A binder for this site on an acyl-CoA thioesterase from an Acidobacteriota bacterium faces mixed chemistry. Much of the surface is β-strand, offering backbone groups that need hydrogen-bond partners alongside greasy, aromatic and charged side chains. The binder here is a nanobody, numbered sequentially along its chain. Every structure and binding outcome described is computed rather than measured.

Target sequence: MPPFIHQLEVRFRDCDPMGHANNAVYFTYLEQTRFAHWRELWGFAPRQAPGVILAHAECDFRRPVRYGQRLDIKLTVAEVRRSSFRYEYVITDEEGRTVAEARTVQVMYDYEKERPVPVPDRIRELLMRHAG

Starting nanobody: QVQLVESGGGLVQPGGSLRLSCAASGISIIAGIAGWYRQAPGKQRELVARSYSGGITKYADSVKGRFTISRDNDKSTVYLQMNSLKPEDTAVYYCNIIRVPAETGEWEDSWGQGTQVTVSS

This is the structural model for those sequences.
């Protein structure tokens, strides 16, 4: 299975007055990558998905990026637990240099009962196709 | 270390407004479940409002339409805007963040020390 890669371009509005993408905007890039992954795996928009919450997000910033740069975001499924799964991300610039690394934990969640639920078997199977 | 520091409490007249702030350090608040709880003297701590990632919120019936929870990710701060305050809202208000760290995969709660809100004429 080829790796999952989401591509995007750093927009002017993403940048601070010094011309570098604001650190907080990287979490938006990660979110877009997760939505793209879910659309590819199970074919629906995030708001139509089973309840999923973002329970952890962190990002290590290695190199600044500037307006107009194109980024590749490689996503892997690092782990699938009973009710949660962990993504790892490597963000590279056009020259293949690592600009950031990140990880997130998503939890399958029942908003009405306010508790985690098991990852459904079908979703677990699909996630495992992109396991590192 | 995750630390939560509440501010913005105080004395206010009935019908007034306050905005509580919960400054989080040691963690991004983009993820996790953020919440405000309150405890009046002699009563059990009760949920006031919750904010899930992705913008989904939940409120206690007694505060719906009057209180609003929000997050400012850039400032790592969770807010509770309290409008049309009543004497019944008098309590110590606590901030809570629940998350699942990538390293452990286990649910962890963090709580602030609380801020007093007193609604009195």
């Amino acid at each position: 299975m080829p790796p999952f890669i989401h591509q995007l371009e750093v927009r002017f509005r993403d940048c601070d007055p010094m011309g570098h993408a604001n650190n907080a905007v990287y979490f938006t890039y990660l979110e877009q990558t997760r939505f793209a992954h879910w659309r590819e795996l199970w074919g629906f928009a995030p708001r139509q998905a089973p309840g999923v919450i973002l329970a952890h997000a962190e990002c290590d910033f290695r190199r600044p990026v500037r307006y107009g740069q194109r980024l590749d975001i490689k996503l892997t499924v690092a782990e699938v637990r009973r009710s949660s799964f962990r993504y790892e991300y490597v963000i590279t610039d056009e020259e293949g240099r690592t600009v950031a690394e990140a990880r997130t934990v998503q939890v399958m969640y029942d908003y009405e009962k306010e508790r985690p639920v098991p990852v459904p078997d079908r979703i677990r199977e699909l996630l495992m196709r992109h396991a590192g | 270390q995750v630390q939560l520091v509440e501010s913005g409490g105080g004395l206010v007249q009935p019908g007034g407004s306050l905005r509580l702030s919960c400054a989080a350090s040691g963690i991004s608040i983009i993820a996790g479940i953020a919440g405000w709880y309150r405890q009046a003297p002699g009563k059990q701590r009760e949920l006031v409002a919750r904010s899930y990632s992705g913008g989904i919120t939940k409120y206690a019936d007694s505060v719906k339409g009057r209180f609003t929870i929000s997050r400012d990710n850039d400032k790592s701060t969770v807010y509770l805007q309290m409008n049309s305050l009543k004497p019944e809202d008098t309590a110590v208000y606590y901030c809570n963040i629940i998350r699942v760290p990538a390293e452990t995969g286990e649910w962890e709660d963090s709580w602030g020390q609380g801020t007093q809100v007193t609604v009195s004429s």

In the starting model, which is the first baseline, the binder's G32 and V100 pair backbone to backbone with target L54 and A55. Its CDR2 loop lies against target Y109, Y111 and E114, while CDR3 reaches target R81, V107 and P116.

The first design replaces G with N at position 54, in CDR2, and G with L at position 105, in CDR3. Predicted affinity is higher. The glycines offered little, whereas N54 hydrogen-bonds to target Y111 and L105 rests on target E79, R81 and V105. Leucine plausibly suits this spot because even charged side chains have greasy stems. The binder's A102 also gains a backbone hydrogen bond to target R86, and its E106 a salt bridge to target R81. Both replacements enter the baseline.

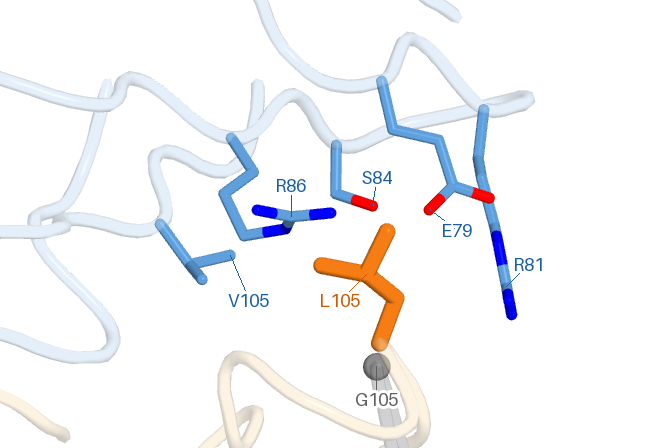
G to L at position 105 beside target E79, R81, R86 and V105, with the old side chain gray, the new one orange and the target blue. Throughout, dashed lines are the polar contacts of just the one model drawn; the text counts only contacts that most of the models share.

Changing S to L at position 53 and R to Y at position 99 is predicted to weaken binding greatly. No reliable bound arrangement emerges. In the baseline, the binder's S53 hydrogen-bonds to the backbone of target L54, and its R99 to target H56. Leucine cannot make the first bond and tyrosine may not reproduce the second, so either could be responsible.

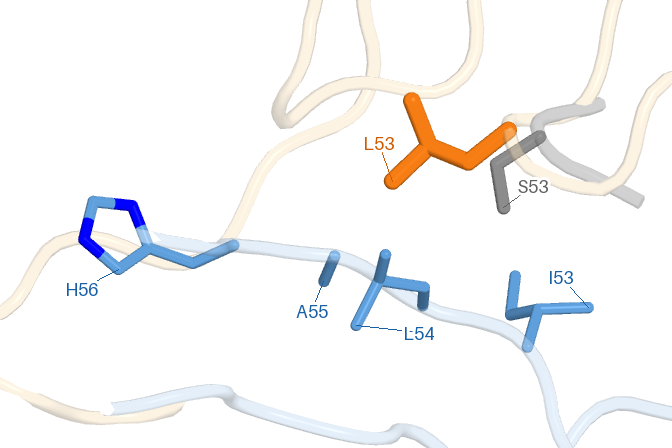
S to L at position 53, with target I53, L54, A55 and H56.

Next come I to F at position 33 and V to L at position 100, for a large predicted loss. The binder's I33 normally sits against target I53 and Y109, and its V100 against target A55 and V105. Both replacements stay hydrophobic, yet the complex cannot be placed with confidence, suggesting that size or shape matters in at least one spot.

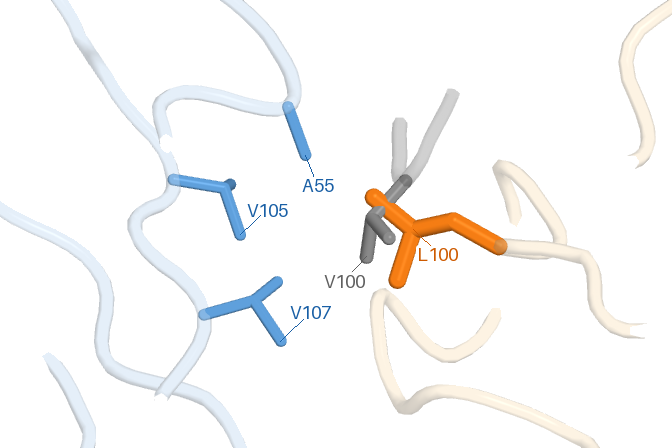
V to L at position 100, with target A55, V105 and V107.

With I to F at position 30 and I to M at position 33, predicted binding is far weaker. These CDR1 isoleucines cover target F27 and the target I53/Y109 patch, respectively. A rigid ring or a longer, flexible chain may fit less well, but the model settles on no dependable complex that could show which.

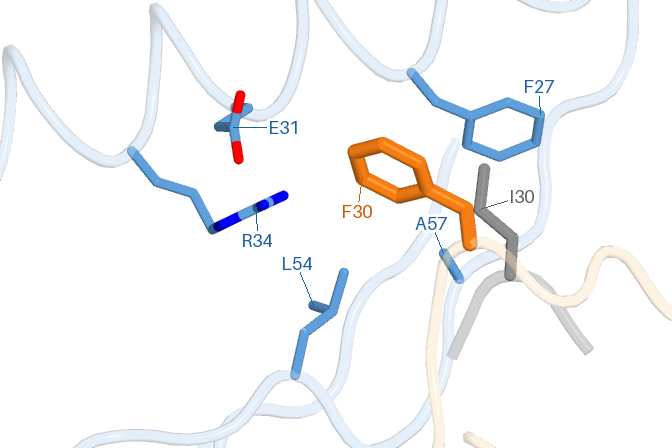
I to F at position 30, with target F27, E31, R34, L54 and A57.

A design with A to V at position 102 and W to F at position 107 has lower predicted affinity. The binder's V102 still touches target H56, but loses alanine's packing with target R103 and trades the backbone hydrogen bond to target R86 for simple contact. The bond from binder R99 to target H56 also disappears. F107 keeps tryptophan's partners, target V107 and P116, though with a smaller ring. The baseline stands.

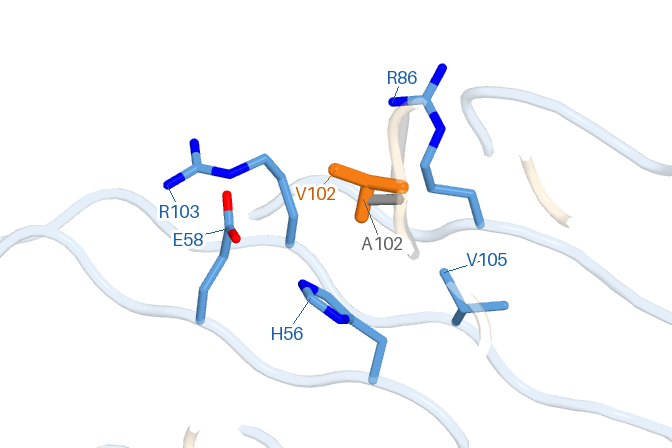
A to V at position 102, with target H56, E58, R86, R103 and V105.

Pairing N to G at position 54 with W to F at position 107 is predicted to weaken binding. Glycine gives up the hydrogen bond to target Y111, while phenylalanine again meets target V107 and P116. The missing bond is a reasonable explanation, but both designs containing F107 fall behind, so reduced hydrophobic coverage may contribute too.

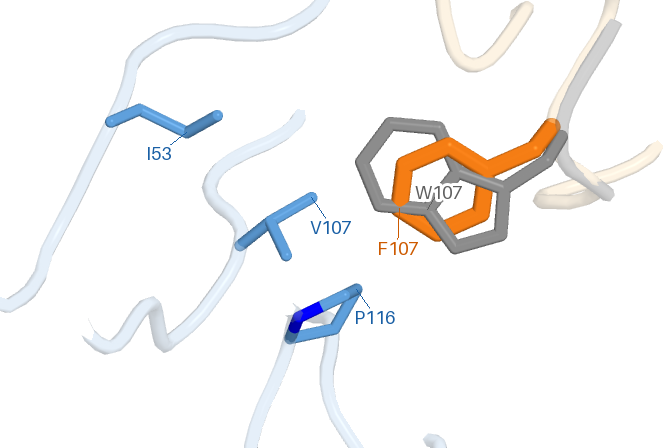
W to F at position 107, with target I53, V107 and P116.

Replacing R with K at position 50 and S with R at position 53 is predicted to be very damaging. The modelled binder finds no convincing placement. Lysine retains the charge that binder R50 uses to pair with target E114. Arginine at 53 is the more drastic change, putting a long, charged chain where a small hydroxyl met the backbone of target L54, and so is the likelier culprit.

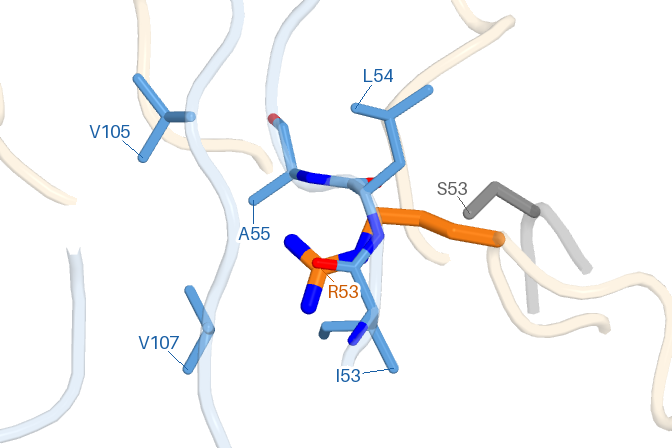
S to R at position 53, laid onto the earlier design's pose, with target I53, L54, A55, V105 and V107.

The combination of I to V at position 30 and T to I at position 104 brings a predicted loss. The binder's V30 still reaches target F27, but I104 makes no lasting contact where threonine's backbone bonded to target R81. Binder E106 loses its salt bridge to that arginine, and binder A102 leaves target R103. This suggests a loosened CDR3, which a new contact between binder Y52 and target I53 does not offset.

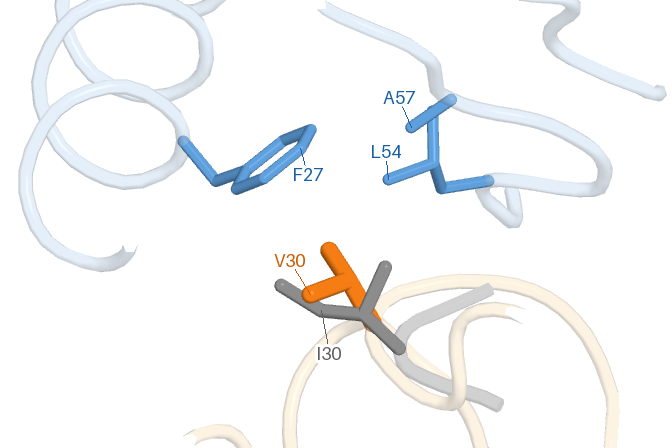
I to V at position 30, with target F27, L54 and A57.

For A to I at position 31 with L to Q at position 105, predicted affinity is much lower. The binder's I31 adds target A57 to alanine's contacts with target L54, A55 and H56, but binder I29 takes over from I30 against target F27, hinting that CDR1 shifts to fit the bulk. Q105 keeps target R81 and hydrogen-bonds to target S84, while giving up target E79 and V105. The new polar bond may be a poor exchange for leucine's packing.

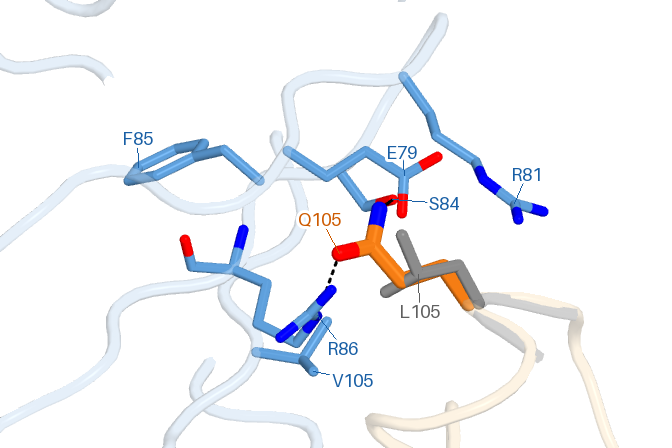
L to Q at position 105, with target E79, R81, S84, F85, R86 and V105.

Changing V to N at position 100 and P to N at position 101 gives far weaker predicted binding. No trustworthy complex forms in the model. Asparagine at 100 brings a polar amide to nonpolar target A55 and V105. The binder's P101 only grazes target H56 and V105, but its ring may help hold CDR3 in shape.

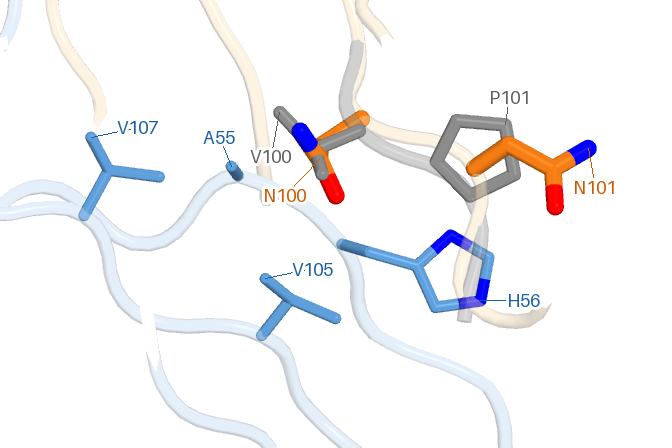
V to N at position 100 and P to N at position 101, with target A55, H56, V105 and V107.

A design carrying G to P at position 32 and P to D at position 101 shows a large predicted loss. Its placement on the target is uncertain. Proline lacks an amide hydrogen and restricts the backbone, which could disrupt the pairing of binder G32 with target L54. Aspartate at 101 meanwhile adds charge and removes a rigid ring.

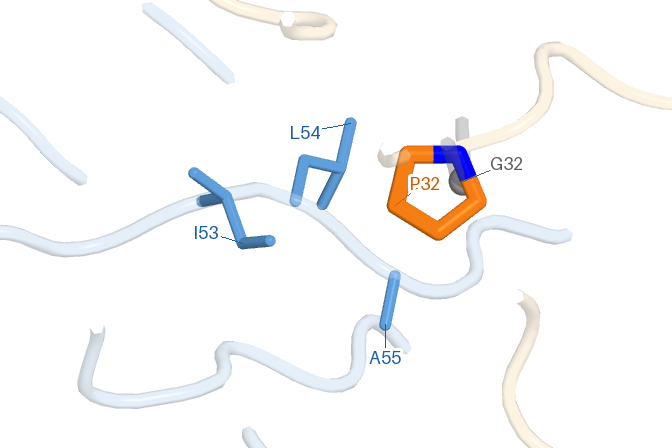
G to P at position 32, with target I53, L54 and A55.

With A to V at position 31 and V to I at position 100, predicted affinity is lower. The binder's V31 keeps alanine's contacts, but I100 loses the backbone bond to target A55 and only brushes target I53, A55 and V107. The whole binder shifts: its Y52 gains target I53, while its R99 releases target H56 and its A102 releases target R86 and R103. Just two added carbons seem enough to disturb this close fit.

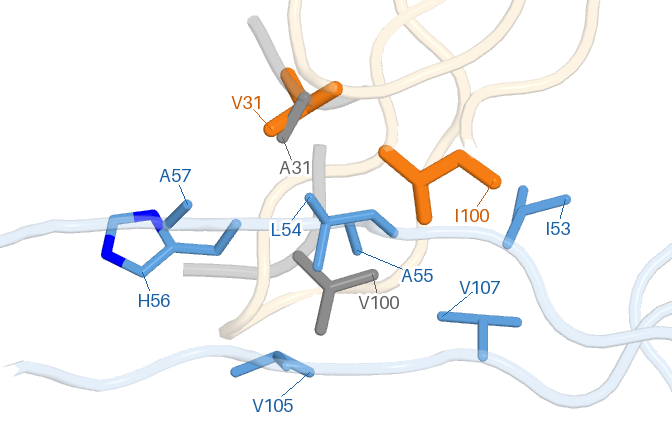
A to V at position 31 and V to I at position 100, with target I53 through A57, V105 and V107.

Replacing S with T at position 53 and V with P at position 100 is predicted to weaken binding severely. The model yields no well-defined complex. Threonine keeps a hydroxyl but adds a methyl group near target L54, and proline may be unable to preserve the backbone pairing with target A55. Their separate effects are unknown.

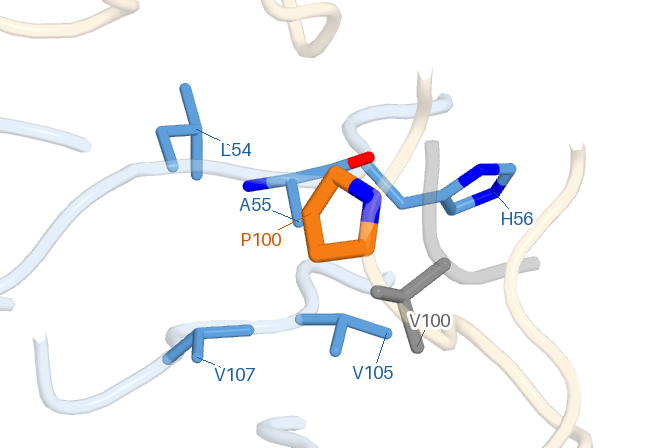
V to P at position 100, laid onto the earlier design's pose, with target L54, A55, H56, V105 and V107.

Together, R to K at position 50 and I to K at position 98 are predicted to be advantageous. The binder's K50 preserves the salt bridge to target E114, and neither residue at 98 holds a steady target contact. Binder A102 even loses its contact with target H56, so the contacts do not explain the gain. The result does strengthen the suspicion that R53, rather than K50, caused the earlier loss. Both lysines join the baseline.

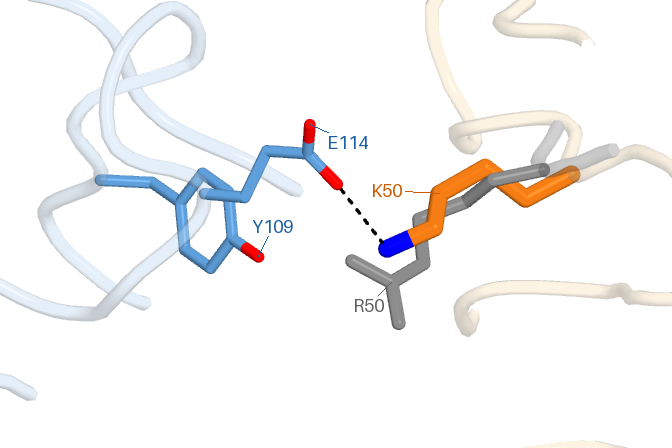
R to K at position 50, with target Y109 and E114.

Against this baseline, G to I at position 32 and E to H at position 103 give weaker predicted binding. The binder's I32 loses the backbone bond to target L54. Binder A31 trades target A55 for A57 and bonds to the backbone of target H56, while binder W107 leaves target I53. Histidine removes the binder's unfavorable E103 charge near target E58, but also its salt bridge to target R103. Neither replacement is kept.

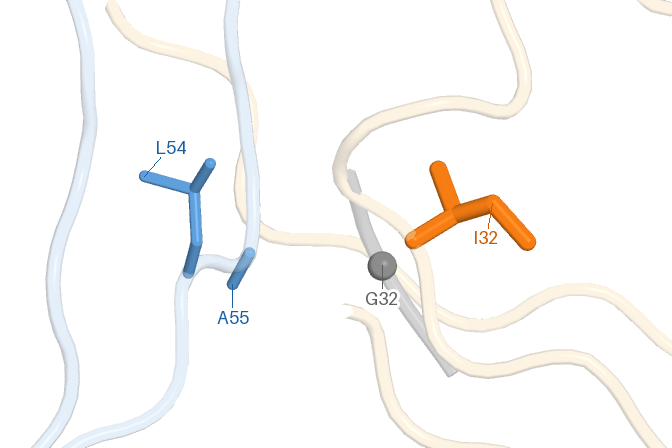
G to I at position 32, with target L54 and A55.

The best design therefore carries K50, N54, K98 and L105. Its predicted binding is far stronger than the starting nanobody's, although the modelled interface is only moderately confident.

Final nanobody: QVQLVESGGGLVQPGGSLRLSCAASGISIIAGIAGWYRQAPGKQRELVAKSYSNGITKYADSVKGRFTISRDNDKSTVYLQMNSLKPEDTAVYYCNIKRVPAETLEWEDSWGQGTQVTVSS

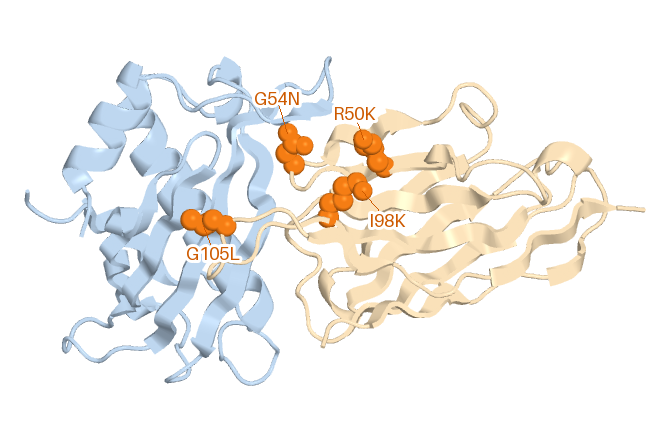
The whole final complex, with the target pale blue, the binder pale orange and the side chains that differ from the start as orange spheres.

Because replacements came in pairs, preferences at single positions remain inferences. The predictions favor a binder that meets the backbone of target L54 and A55 with compact residues: glycine at 32, serine at 53 and valine at 100, supported by alanine at 31. Around this center they favor hydrophobic cover, with binder I30 on target F27, I33 on target I53 and Y109, L105 on target V105 and the neighboring stems, and W107 on target V107 and P116.

At the edges, they favor a positive charge at binder position 50 for target E114, and Y52, I56 and hydrogen-bonding N54 around target Y111. In CDR3, they favor keeping A102, E103, T104 and E106 against target R81, R86 and R103. They weigh against extra bulk or proline where the backbones pair, polar residues at binder positions 100 and 105, and removing an awkward charge at the cost of its salt bridge.